Q: How can a nanobody grip a site that mixes exposed hydrophobic side chains, charges of both signs and a glycine-rich tail? The target is a bacterial MoaD/ThiS family protein.

Target sequence: MSAGTLAAGTPAAGLVRVTLPAALTEFTGGRSTVDVPGAPAPVGDILAALGAAHPGVRDRLITERGHLRPHVNIFVDGENIRFLSGLDTPVTDGAELVVLPAVSGG

Starting nanobody: QVQLVESGGGLVQAGGSLTLSCVASGRTSSILAMGWFRQAPGKEREFVAAISSRRGSTNYADSVKGRFTISRDDAKNTVYLQMNSLKPEETAVYYCAAEAFDYSRGYILIYIYWGQGTQVTVSS

This is the structural model for those sequences.
Amino acid sequence: MSAGTLAAGTPAAGLVRVTLPAALTEFTGGRSTVDVPGAPAPVGDILAALGAAHPGVRDRLITERGHLRPHVNIFVDGENIRFLSGLDTPVTDGAELVVLPAVSGG
Amino acid sequence: QVQLVESGGGLVQAGGSLTLSCVASGRTSSILAMGWFRQAPGKEREFVAAISSRRGSTNYADSVKGRFTISRDDAKNTVYLQMNSLKPEETAVYYCAAEAFDYSRGYILIYIYWGQGTQVTVSS
């Protein structure tokens, strides 16, 4: 959860703040939070912009067929997109995306 | 830790209605979502419905959309499944499950906590 990491600024207009798990920060120069352009847009388009800005990240999130990897969870403004429209979920200007890994319970 | 206790199961005629309840106790602040699964004899457990803890957003299996409604009462740490227009093939043990965040490892533990199940029998 990234609720306690909201800094002094909201992302600039047209940007989405994306918080990434530690395993992906090697692709962002060590930053756990990056701003990605393109809002408003579906989650899928924001992830594409993320991958364009930070090569290597998209392959860790999305399969070659364009599906979210099973162990990857994405929250838009605190809500898991599985409760919304998945990768088609609209992301508004200034929204926050949080990417978290998941493991299955027994 | 989180404990889940289901209630409300029973015998109902086809076309009838039944409400299941699931009460969560323990470290409920870690719960990200609660949901219902069901398992009919000889079949694999299948997803029925879920509700998120933050906004109460819901998700339903296609087979139950329009007939089942999941809801919650945060004051009672309780999730409900209202089942309408029940069909005989929906006879199953219904399980409550919860998904939680592991703050020490930064993982989501998908449906780590389970109740004991409650039997729903839909007679024709």

A: It needs nonpolar surface and well-placed polar partners. Initially, CDR1 and CDR2 surround target Phe83, CDR2 also binds target Glu79, and CDR3 follows the tail. Numbering is sequential along each chain. Every structure and binding effect here is computed, with no assay behind it.

Q: Does the Ile51Val variant outperform the starting design?

A: No, predicted performance is on par. Both CDR2 residues only graze target Phe83, so the lost methyl group probably matters little.

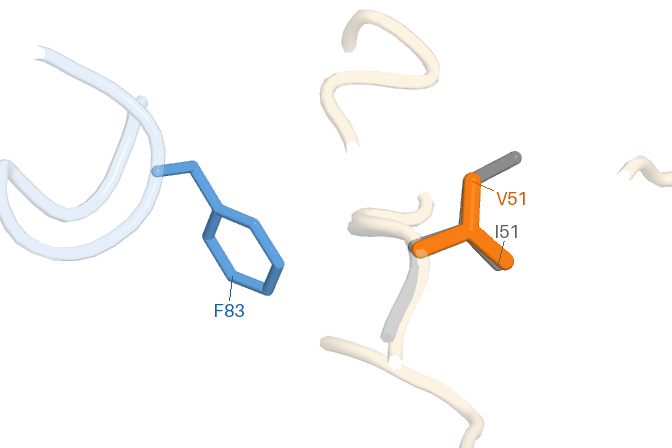
Ile51Val beside target Phe83, with the old side chain gray, the new one orange and target residues blue. These views use one predicted model apiece and draw its polar contacts as dashes; some don't hold up in repeat predictions, and the text doesn't count them.

Q: Is Arg55Asn + Phe101Ile favourable or unfavourable?

A: Unfavourable, the prediction says. In the parent sequence, Arg55 hydrogen-bonds to the backbone of target Asp77, and Phe101 rests against target Leu100. The variant has no reliable pose, and either mutation could be responsible.

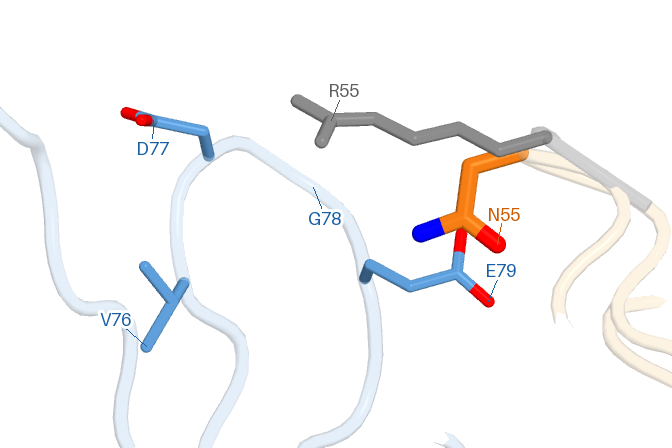
Arg55Asn, overlaid on the parent pose, near target Val76 through Glu79.

Q: Is Ala33Ser + Ile112Pro a favourable change?

A: It is predicted to be neutral. Ser33 in CDR1 keeps alanine's contact with target Phe83 and adds a hydrogen bond to target Arg82, while Pro112, like isoleucine, meets target Gly105. The extra bond brings the pair no evident gain.

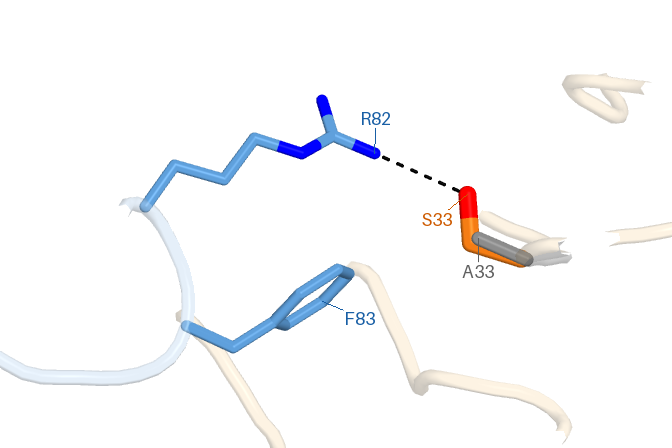
Ala33Ser with target Arg82 and Phe83.

Q: Consider Ala50Ser. Does it raise, lower or preserve binding?

A: It lowers predicted binding. Ala50 in CDR2 lies against target Phe83, and with serine the placement becomes uncertain. A hydroxyl there may lose water without finding a partner.

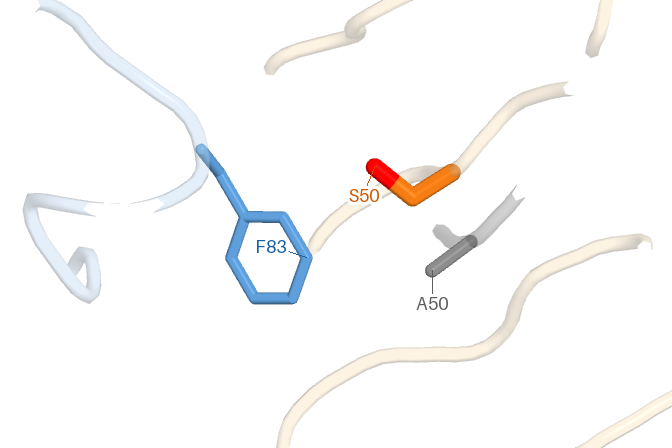
Ala50Ser beside target Phe83.

Q: Would you expect Arg54Asn + Asn59Phe to loosen the hold?

A: Yes, it is expected to loosen, with no dependable pose. Arg54 originally touches target Gly78, while Asn59 contacts target Phe83 and bonds to the backbone of target Arg82. Phenylalanine's side chain cannot make that bond, but the mutations' effects are inseparable.

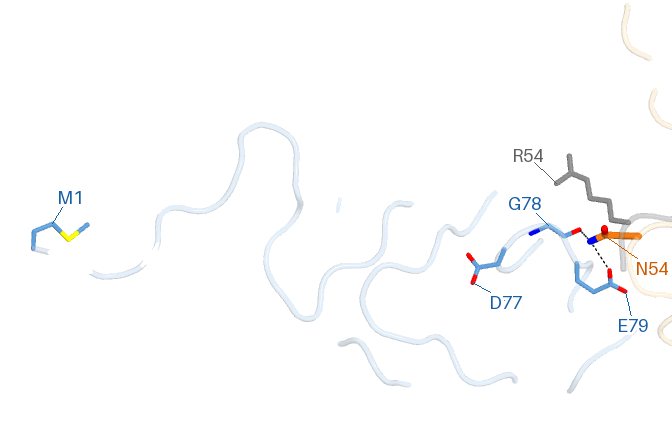
Arg54Asn near target Asp77, Gly78 and Glu79.

Q: Does Ile108Val outperform the parent sequence?

A: No, they are about level in the predictions. This CDR3 residue loses contact with target Asn73 but retains target Phe75, Leu100 and Ala102, plus backbone hydrogen bonds to target Pro101 and Val103. The smaller branched side chain apparently suffices.

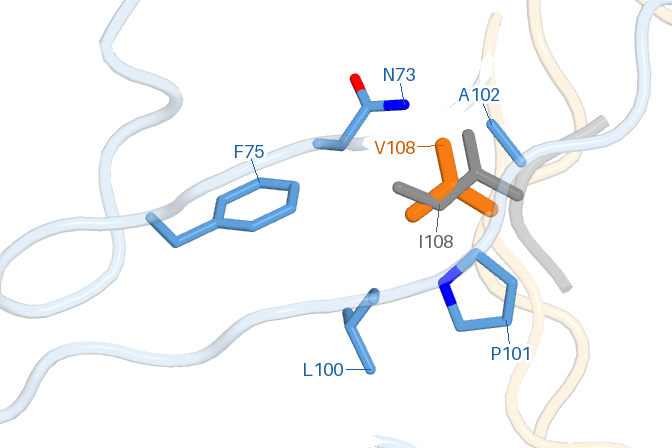
Ile108Val among target Asn73, Phe75, Leu100, Pro101 and Ala102.

Q: State whether Ser52Trp is favourable or unfavourable.

A: Unfavourable, as modelled. Ser52 in CDR2 hydrogen-bonds to target Glu79 while nestling against target Phe83. Tryptophan yields no trustworthy pose, plausibly because its rings cannot fit there.

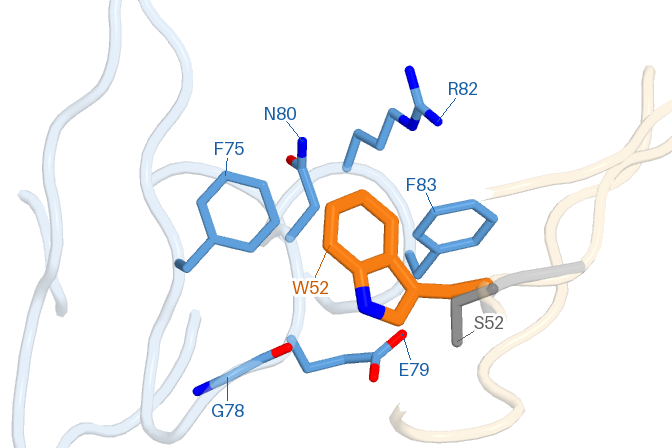
Ser52Trp, overlaid on the parent pose, near target Glu79, Arg82 and Phe83.

Q: Could you say whether Arg54Ala is favourable?

A: Yes, it is predicted to be, and it joins the parent sequence. Arginine lies against target Gly78, whereas alanine merely brushes target Gly78 and Glu79. Neighbouring Arg55 gains a hydrogen bond to the backbone of target Val76, so removing a bulky, like-charged neighbour may help it settle.

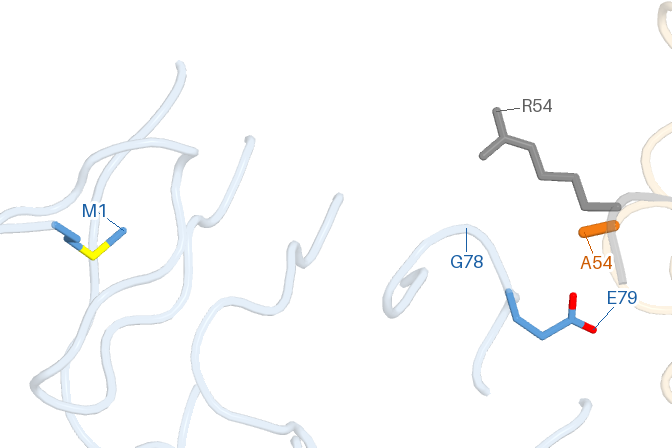
Ala54 replacing arginine near target Gly78 and Glu79.

Q: Does Arg55Lys raise, lower or preserve binding?

A: It preserves computed binding. Lysine loses the bond to target Val76 but keeps those to target Asp77 and Glu79. Another long, positive side chain seems adequate beside this acidic loop, though arginine stays.

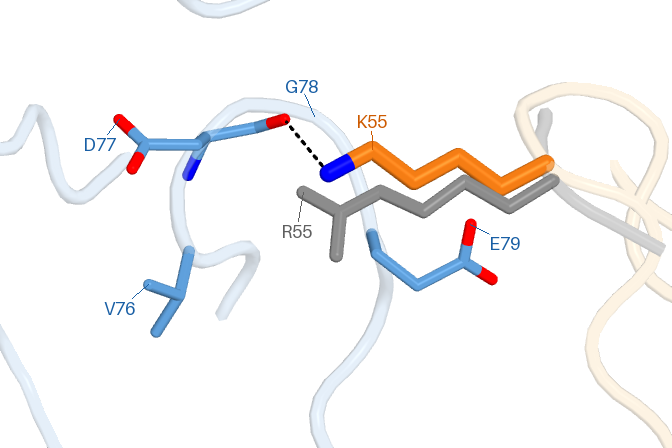
Arg55Lys with target Val76 through Glu79.

Q: Would Ser52Val + Ala54His loosen the hold?

A: Yes, greatly, in a prediction that gives no reliable pose. Valine lacks the hydroxyl that binds target Glu79, and histidine adds bulk near target Gly78. Either could contribute.

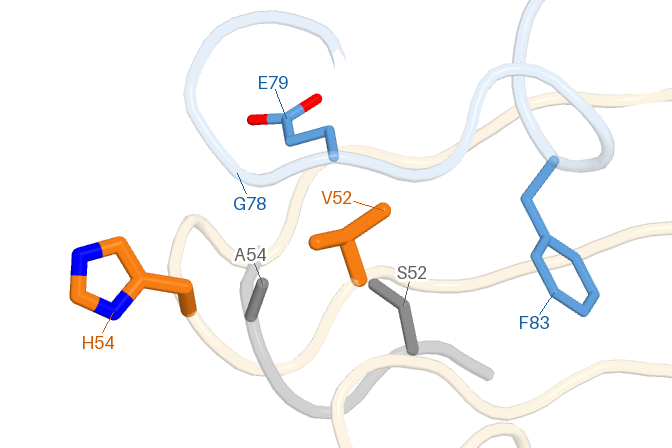
Ser52Val + Ala54His near target Gly78, Glu79 and Phe83.

Q: Does the binder mutation Gly106Pro outperform the parent sequence?

A: No, it is predicted to do far worse, and its placement is unresolved. This glycine only skims target Leu100 and Pro101, so contacts explain little. CDR3 may need a backbone shape that proline forbids.

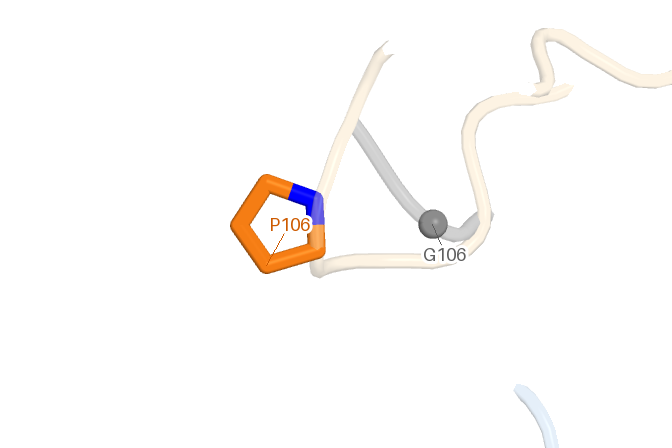
Binder Gly106Pro overlaid on the parent pose, with no target residue close enough to draw.

Q: Is Arg55Asn by itself favourable or unfavourable?

A: Strongly unfavourable, by prediction. Arginine bonds to the backbone of target Val76 and Asp77 and lies along target Glu79, while asparagine gives no convincing pose. It probably lacks the reach and charge that arginine and lysine share.

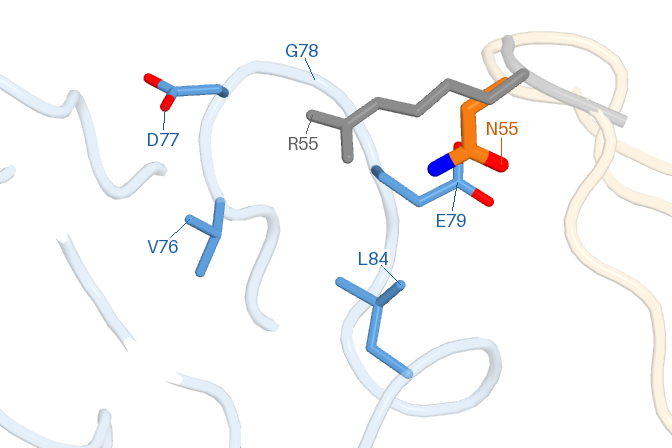
Arg55Asn, overlaid on the parent pose, near target Val76 through Glu79 and Leu84.

Q: Is Ala54Ser + Ala100Ser a favourable change?

A: No, it is modelled as unfavourable. Ser54 turns a faint contact into hydrogen bonds with target Gly78 and Glu79, and binder residue 100 has no lasting target contact either way. The contacts do not explain the decline.

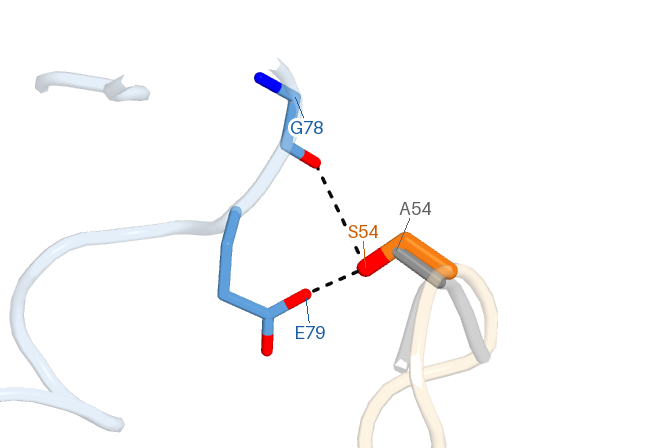
Ala54Ser with target Gly78 and Glu79.

Q: Consider Glu99Asp. What happens to binding?

A: Predicted binding drops. Both CDR3 acids form a salt bridge with target Arg82, but the shorter aspartate may do so with poorer geometry.

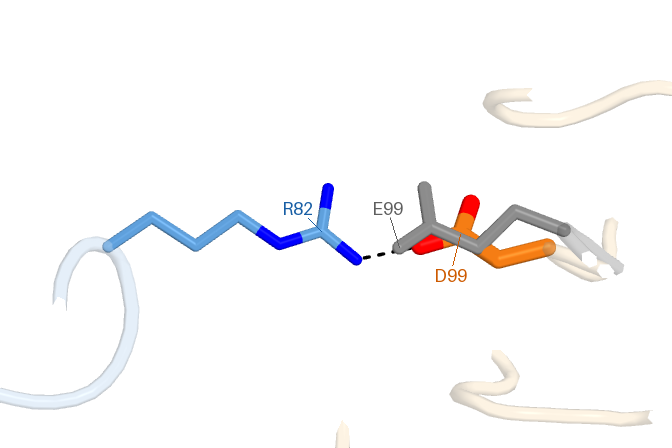
Glu99Asp facing target Arg82.

Q: Would you expect Ser52Asp to weaken the grip?

A: Yes, sharply, and the model settles on no firm pose. The hydroxyl that bonds to target Glu79 gives way to a carboxylate, which would likely repel it.

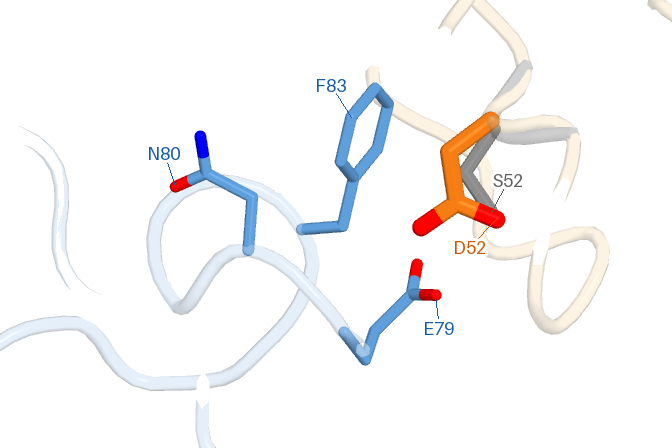
Ser52Asp, overlaid on the parent pose, near target Glu79, Asn80 and Phe83.

Q: Does Ser52Leu outperform the parent sequence?

A: No, it falls far short in the prediction, without a credible pose. Leucine might suit target Phe83, but it is larger than serine and cannot hydrogen-bond to target Glu79. This position appears to need both small size and a donor.

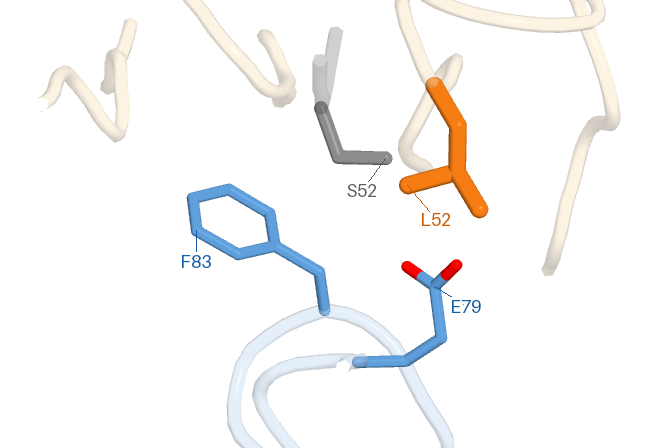
Ser52Leu near target Glu79 and Phe83.

Q: State whether Tyr107Ile + Ile110Pro is favourable or unfavourable.

A: Highly favourable, as computed, and both mutations enter the parent sequence. Ile107 keeps tyrosine's contacts with target Pro101 and Val103. Pro110 still meets target Ala102 but loses isoleucine's packing on target Val103 and its backbone bonds to target Val103 and Gly105. These contacts do not account for the gain. Proline may stiffen CDR3 usefully, but neither mutation can be credited alone.

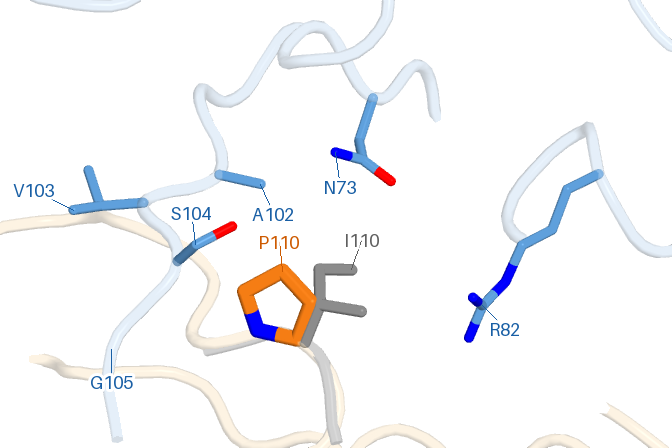
Ile110Pro near target Asn73, Arg82 and Ala102 through Gly105.

Q: Is Arg55Phe a favourable change?

A: No, the prediction is unfavourable. Arginine's only steady contact in this parent sequence is packing on target Glu79, and phenylalanine touches both that residue and target Gly78. The wider contact presumably cannot replace a positive charge beside an acidic loop.

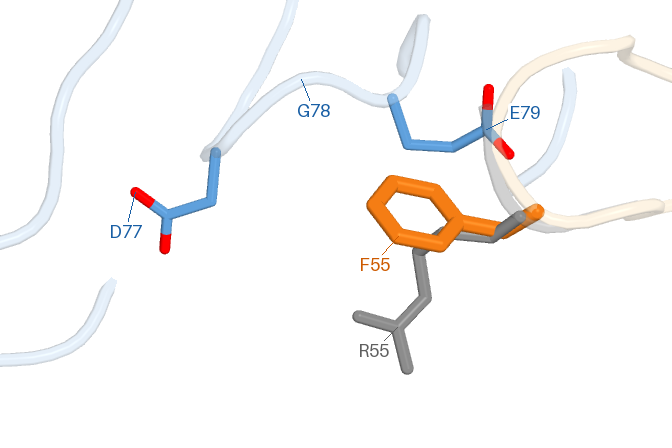
Arg55Phe with target Asp77, Gly78 and Glu79.

Q: Does the binder mutation Tyr103Pro raise, lower or preserve binding?

A: It raises predicted binding and is kept. Neither residue contacts the target consistently, so the effect may be indirect, perhaps through restraining CDR3.

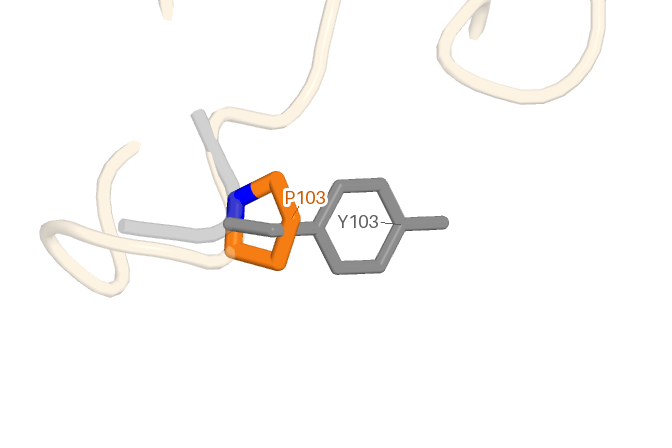
Binder Tyr103Pro, with no target residue close enough to draw.

Q: Which design is best overall?

A: The one carrying Arg54Ala + Tyr103Pro + Tyr107Ile + Ile110Pro. It is predicted to bind far better than the start, with a confidently modelled interface.

Final nanobody: QVQLVESGGGLVQAGGSLTLSCVASGRTSSILAMGWFRQAPGKEREFVAAISSARGSTNYADSVKGRFTISRDDAKNTVYLQMNSLKPEETAVYYCAAEAFDPSRGIILPYIYWGQGTQVTVSS

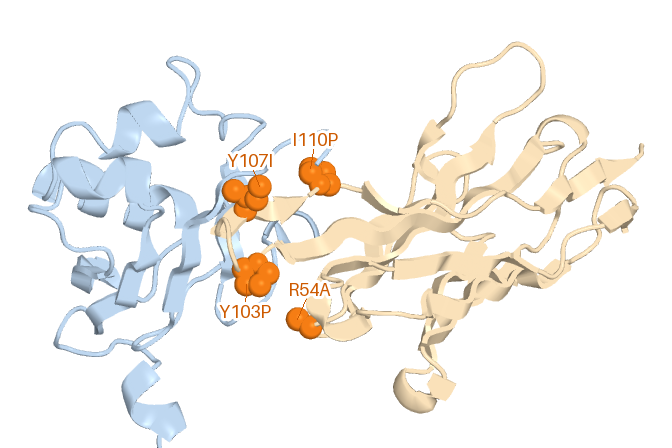
The final complex, with the target pale blue, the binder pale orange and side chains differing from the start as orange spheres.

Q: What does this target want from a binder?

A: The predictions favour small residues around target Phe83: alanine at binder position 50, alanine or serine at 33, and serine at 52, which joins Ser57 in bonding to target Glu79. The acidic loop suits arginine or lysine at 55, with alanine at 54. Target Arg82 pairs best with Glu99, and its backbone bonds to binder Asn59.

Along the tail, they favour isoleucine or valine at binder position 108, with Phe101 covering target Leu100, plus Pro103 and the Ile107 and Pro110 pair. They argue against bulk or negative charge at binder position 52, a hydroxyl at 50, uncharged replacements at 55, a shorter acid at 99 and proline at 106.